# Reshaping a minibinder against a DUF47 family protein

We begin with a 91-residue minibinder that rests its third and fourth helices against a helical face of our target, a DUF47 family protein from a Nitrososphaeria archaeon. Every structure and binding outcome here is predicted from modeled complexes, not measured.

The starting design: METPEERRRRFLRILERIKKNPDTSGVRLYKGKLADLVNAVISELRKMAKEGVSKEDLFDFALLAADAFGFDYYQMMFLKEQVKRIVRENQ

The target: MSFPRQRIEDIENTIMLLTQEQARKIMDVMRVLTLMIEDITNKKGENILLQKYNEILKIDEECKKLKHSTGEQIMKIGSLLQEREDFIRLISCLDKISDKAEGAAFRLLSLQKLGFHDDNIYQRLSELSDNVFVAVEKLKEAILAITLDSSVLYSKLMEIEEQEHKVDELFRKLDIMLLQSKLSVPHLLLMREITHMLEDIADKSEEITNIIKALFPQIK

Predicted structure:
């Protein structure tokens, strides 16, 4: 083996390691977000919610650092443009999941500061966020499966697509419920932004399945 | 008949037991970082294979173990090769 070939393999292995770390971090941010929504449902105090928001901010910052580190390794692959572009799309979509989760958490905290309370809405939001968490969990597992086995990878990609459909159904029901509610305009706008951000996370998870299929077309 | 979600929960319970008390059953194949955990996972993969667990489910267990214990890329590649070996040996 020549040194140039071994160095290329080391770069690809490093990209996969960093991408797997990024996937674990977006899973961590989603875990804190679902717990934050559960805390709201259980009427926990604002100091507990602020602690979870600050944790999400920290994890989101770590995700951005991982994205930048991974991007630096991707640029070392040289001028093979299609793989490089697909990897850049992958890490960008992963980072957008964390960004949407942070944005949703900020808006949840804002709603609490504005005094919004509705047990039925928050229970429906908790159901939606739990199902988005499952989609992200399956996405993390798909990214890990890239290293292990193509049939497990294909199975995980199919599960993500199925989970996105379930999220979409829950999202549409909640969105209609919000539009039929008697919420004030500020509360309605913030709540609808949160629900759209949660749906966007599931949509990004499904978009990533298509990027993975493009990067590893031998799946099946 | 075990659903995929029931199997996942069973696998996670097994991994919690391994985390608490890694039983390698004399497996000493891996010698790097977290060797006791990696070797305990290999020991469990061997038991599962003897019980007729499919190749896909063995890889799924290895995946969940790597996630649960934070195995790095090289530890995952080692597990990949061990699952392949275990499947071949049980054919």

At the center, binder residues F59, L63 and M76 cover a hydrophobic patch around target L144 and L148. Nearby, binder Y73 meets target N13, M16 and T147. Salt bridges ring the patch: binder R8 with target E137 and E141, binder D60 with target K156, and binder D67 with target R24 and K140.

Every replacement is in the binder, and each trial is compared with the baseline, the best design so far.

## Trial 1: A66→D/D72→Y

In the prediction, A66→D/D72→Y seems to hurt binding badly. Beforehand, the A66 backbone hydrogen-bonds to target R24, and loop residue D72 grazes target L17. Afterward, the binder cannot be placed reliably. Aspartate near the hydrophobic patch may be costly, but we cannot separate its effect from the tyrosine's. We keep the starting design.

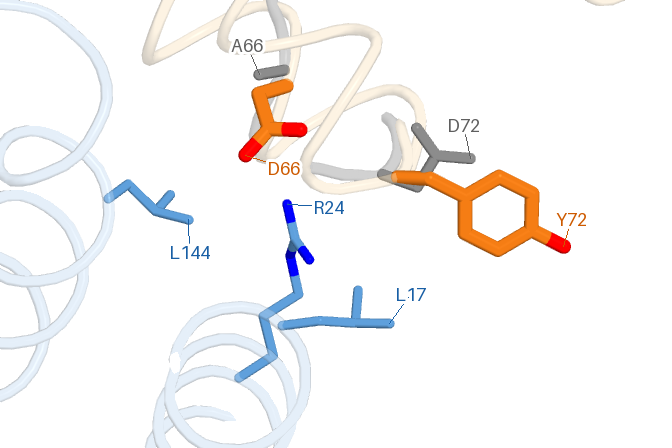
A66→D/D72→Y laid onto the earlier pose, with old side chains gray, new ones orange, and target L17, R24 and L144 blue. Each close-up shows one of several predicted models, with close polar atoms joined by dashes; a bond that most other predictions lack is treated as absent in the text.

## Trial 2: L63→I/D72→E

In the L63→I/D72→E variant, the binder's predicted hold is weaker. Isoleucine meets target E141, L144, A145 and L148 as leucine does, and position 72 still skims target L17. The contacts leave the loss unexplained, though a side chain branching near the backbone may suit helix 3 less well. Neither replacement stays.

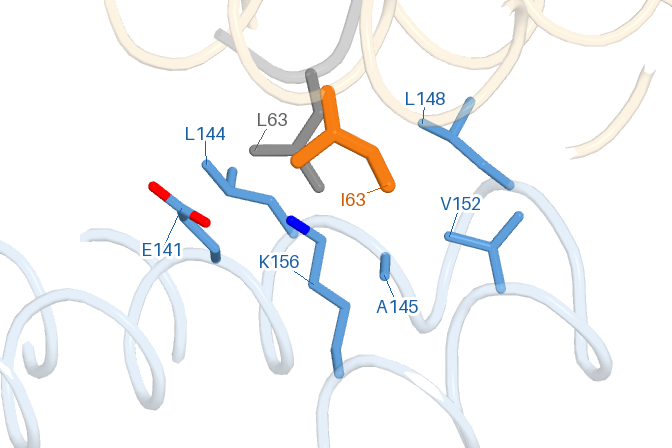
L63→I among target E141, L144, A145 and L148.

## Trial 3: D67→S/Y73→F

Here is the call for D67→S/Y73→F: predicted binding is up sharply. On helix 3, serine trades aspartate's salt bridges for a hydrogen bond to target K140. On helix 4, phenylalanine loses the hydrogen bond to target N13, but its ring adds target L17 and Q20 to its contacts. Binder Y74 also reaches target L17, while M76 loses target T147 and L148.

Broader aromatic packing may outweigh the lost polar bonds, which must compete with water. Both replacements enter the baseline.

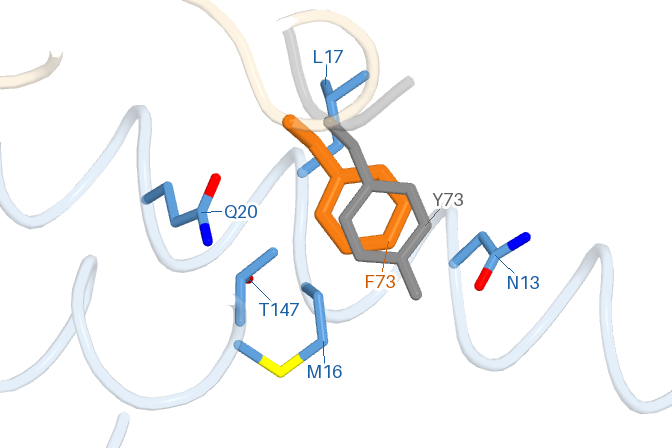
Y73→F beside target N13, M16, L17, Q20 and T147.

## Trial 4: E56→S/S67→D

For E56→S/S67→D, the computed call is worse. Position 56 only brushes target S151 and V152 either way. Aspartate 67 recovers its bridges to target R24 and K140, but sits near the negative target E141. Meanwhile, F73 loses target Q20 and Y74 loses target L17. Repulsion and poorer ring packing plausibly offset the bridges. The baseline stands.

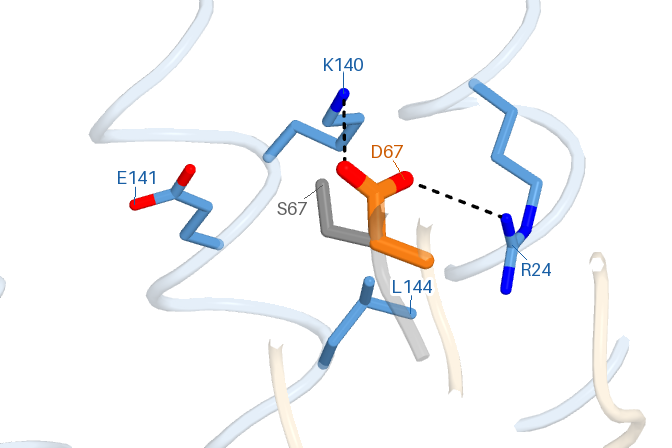
S67→D with target R24, K140, E141 and L144.

## Trial 5: E56→R/K80→R

Our next entry, E56→R/K80→R, is a predicted improvement on the baseline. On helix 3, arginine 56 turns a marginal contact into a hydrogen bond with target S155. On helix 4, arginine 80 does what lysine does, bonding to the backbone of target T147 and leaning on target L148. Elsewhere, Y74 gains target N13, and M76 takes over from M77 at target T147.

The new hydrogen bond is a tempting explanation, but the replacements arrive together. We carry both forward.

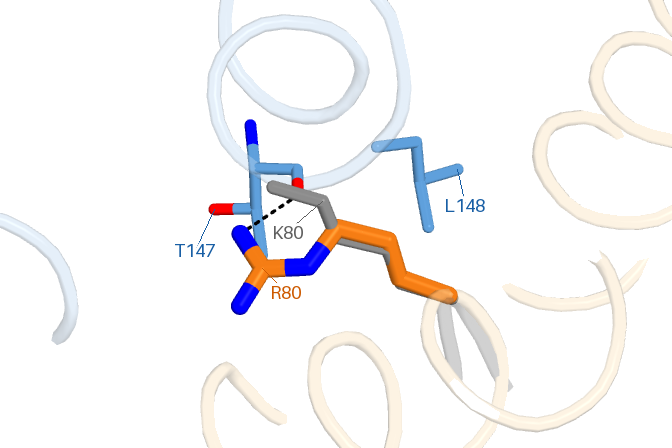
K80→R next to target T147 and L148.

## Trial 6: F71→G/M76→T

With F71→G/M76→T, the binder is expected to bind far less tightly. In the baseline, the backbone of loop residue F71 bonds to target R24, and M76 lies against target L144 and T147. The variant has no dependable placement. Glycine may loosen the loop, and threonine may be too small and polar for the patch. We discard both.

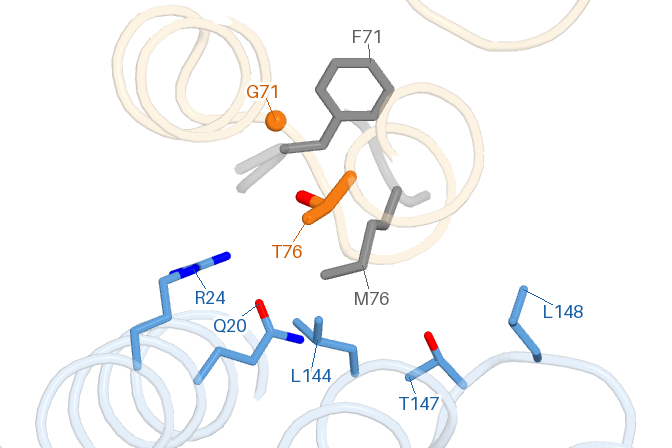
F71→G/M76→T near target R24, L144, T147 and L148.

## Trial 7: F73→S/M76→R

As modeled, F73→S/M76→R seems to hurt binding severely. These helix 4 positions normally supply the ring spanning target N13, M16, L17, Q20 and T147, and the methionine against target L144. No trustworthy complex emerges. Presumably serine leaves a gap while arginine brings charge onto a greasy surface. The baseline is unchanged.

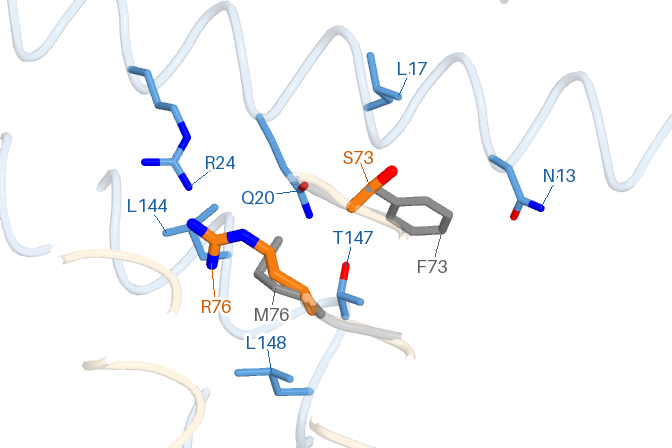
F73→S/M76→R laid onto the earlier pose, near target N13, L17, L144 and T147.

## Trial 8: F59→Y/M77→H

In the F59→Y/M77→H variant, the computed hold on the target is much weaker. F59 contacts target L148 and D149, whereas tyrosine keeps only the latter. Position 77 hardly reaches target T147 in either form. M76 picks up target L148, and Y74 loses target N13. The added hydroxyl may draw ring 59 off the patch, although histidine could share the blame. We keep neither.

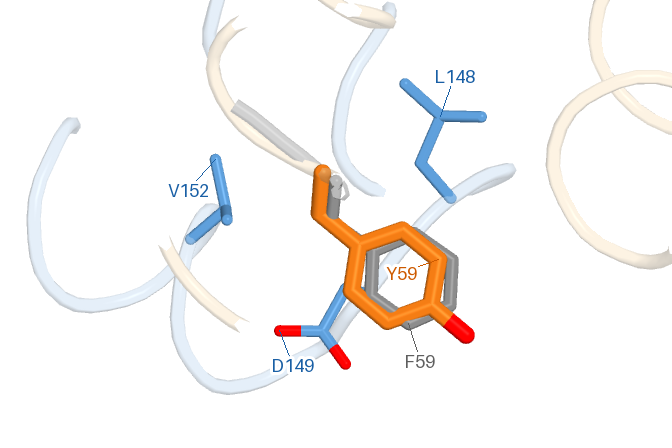
F59→Y beside target L148, D149 and V152.

## Trial 9: D60→I/M76→I

The call for D60→I/M76→I is that predicted binding is up. In this baseline, D60 only skirts target V152 and K156; isoleucine settles against that valine. Isoleucine 76 keeps methionine's contacts with target L144 and T147 and adds target L148. Binder A62 now reaches that leucine too, and F73 gains a backbone hydrogen bond with target Q20.

Fuller coverage of the hydrophobic surface is the likely benefit. Both replacements join the baseline.

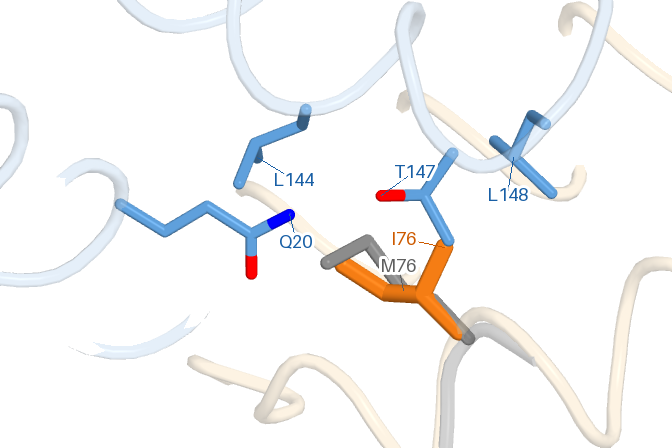
M76→I with target Q20, L144, T147 and L148.

## Trial 10: A66→M/F73→T

For A66→M/F73→T, the modeled verdict is far worse. Methionine 66 engages target L144, which alanine scarcely reaches, but threonine 73 retains only target L17 from the ring's broad footprint. Y74 loses target N13 and L17, and new contacts, such as binder E5 with target K138, suggest a shifted binder. Losing the ring probably outweighs these gains. The baseline stays.

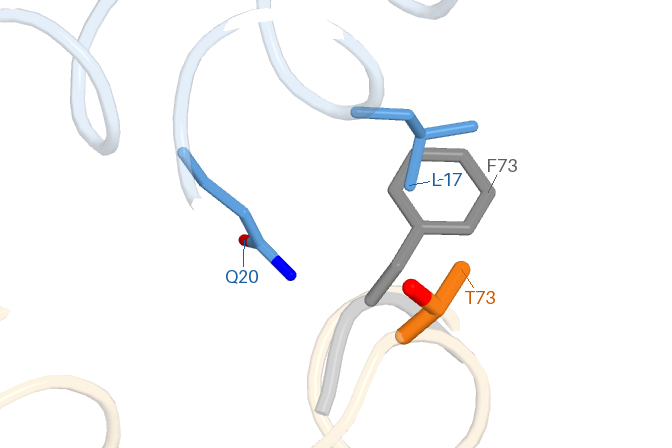
F73→T near target L17 and Q20, with the old binder laid onto the new pose.

## Trial 11: R8→L/R56→K

The entry R8→L/R56→K is a predicted regression from the baseline. On helix 1, leucine gives up arginine's salt bridges to target E137 and E141 and finds no lasting partner. Lysine 56 preserves the hydrogen bond to target S155. That points toward the lost bridges, though A62, F73 and Y74 also shed contacts. We retain both arginines.

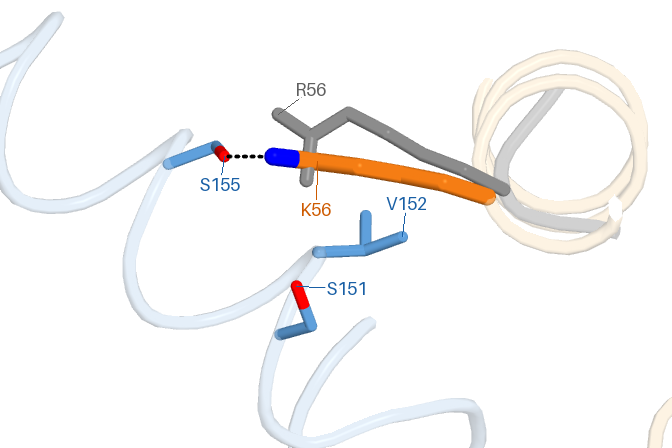
R56→K beside target S151, V152 and S155.

## Trial 12: S67→D/Y74→L

With S67→D/Y74→L, we expect much looser binding. Aspartate turns serine's hydrogen bond with target K140 into a salt bridge, but again approaches target E141. Leucine 74 fails to maintain tyrosine's contacts with target N13 and L17, and I76 comes away from target L144 and T147. Charge repulsion and a poorly seated helix 4 could both contribute. Neither replacement is kept.

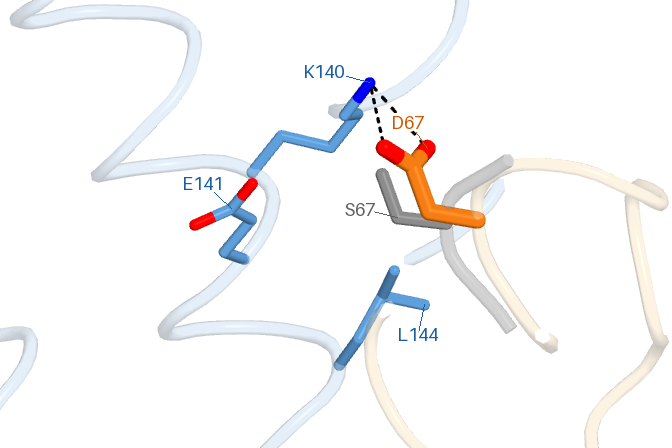
S67→D among target K140, E141 and L144.

## Trial 13: F59→N/R80→V

F59→N/R80→V seems to hurt predicted binding greatly. Both baseline residues touch target L148, and R80 also bonds to the backbone of target T147. The variant's placement is too uncertain to read, but chemistry suggests a reason: asparagine lacks the ring's hydrophobic surface, and valine has neither arginine's reach nor its side-chain donors. We stay with the baseline.

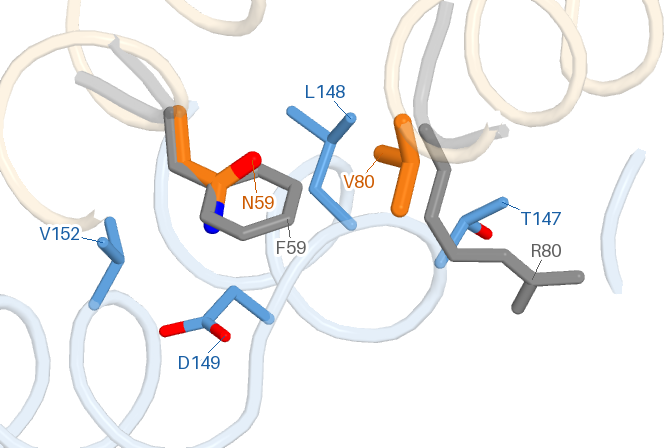
F59→N/R80→V laid onto the earlier pose, with target T147, L148, D149 and V152.

## Trial 14: A62→E/F73→E

In the A62→E/F73→E variant, the modeled hold is far weaker. Beforehand, the small A62 sits against target L148, and F73 covers the surface around target M16 and L17. Afterward, there is no convincing arrangement. Either glutamate would probably have to shed water without a compensating positive partner. We drop both.

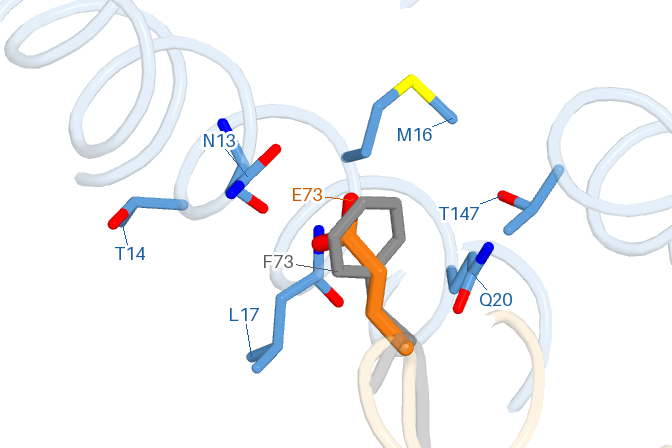
F73→E laid onto the earlier pose, near target N13, M16, L17, Q20 and T147.

## Trial 15: R56→K/Y74→T

Here is the call for R56→K/Y74→T: computed binding is down steeply. Lysine again keeps the bond to target S155, while threonine loses tyrosine's contacts with target N13 and L17. F73 also parts from target Q20, and A62 from target L148. The missing ring is the natural suspect, but lysine is never tested alone. The baseline remains.

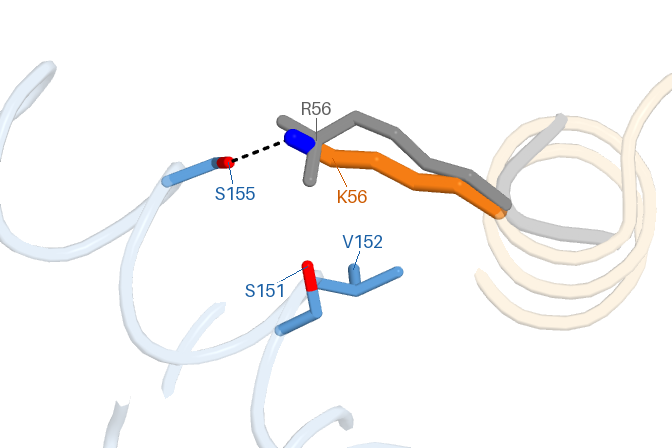
R56→K with target S151, V152 and S155.

## What this target wants

The best design comes from trial 9. It carries E56→R/D60→I/D67→S/Y73→F/M76→I/K80→R and is predicted to bind far better than the start.

Its sequence: METPEERRRRFLRILERIKKNPDTSGVRLYKGKLADLVNAVISELRKMAKEGVSKRDLFIFALLAASAFGFDFYQIMFLREQVKRIVRENQ

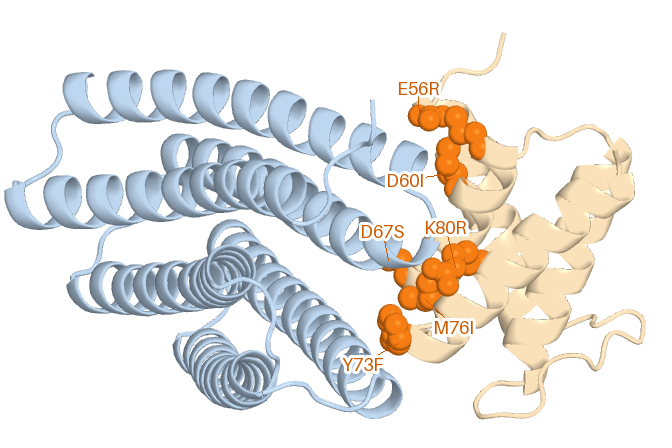
The whole final complex, with the target pale blue, the binder pale orange, and side chains that differ from the start as orange spheres.

Because replacements come in pairs, our lessons about single positions are inferences. The predictions favor a hydrophobic center, with binder F59, I60, A62, L63 and I76 covering target L144, L148 and V152. Beside it, they favor aromatic rings, F73 and Y74, over target N13 and L17.

Around the rim, they favor long, positive side chains: R8 toward target E137 and E141, R56 toward target S155, and R80 toward the backbone of target T147. At binder position 67, designs with neutral serine fare better than those with aspartate, despite its salt bridges.

The predictions disfavor removing the rings at 59, 73 or 74, adding charge or polarity to the center, and possibly loosening the loop at 71. They reward a well-covered hydrophobic patch with polar partners at its edge.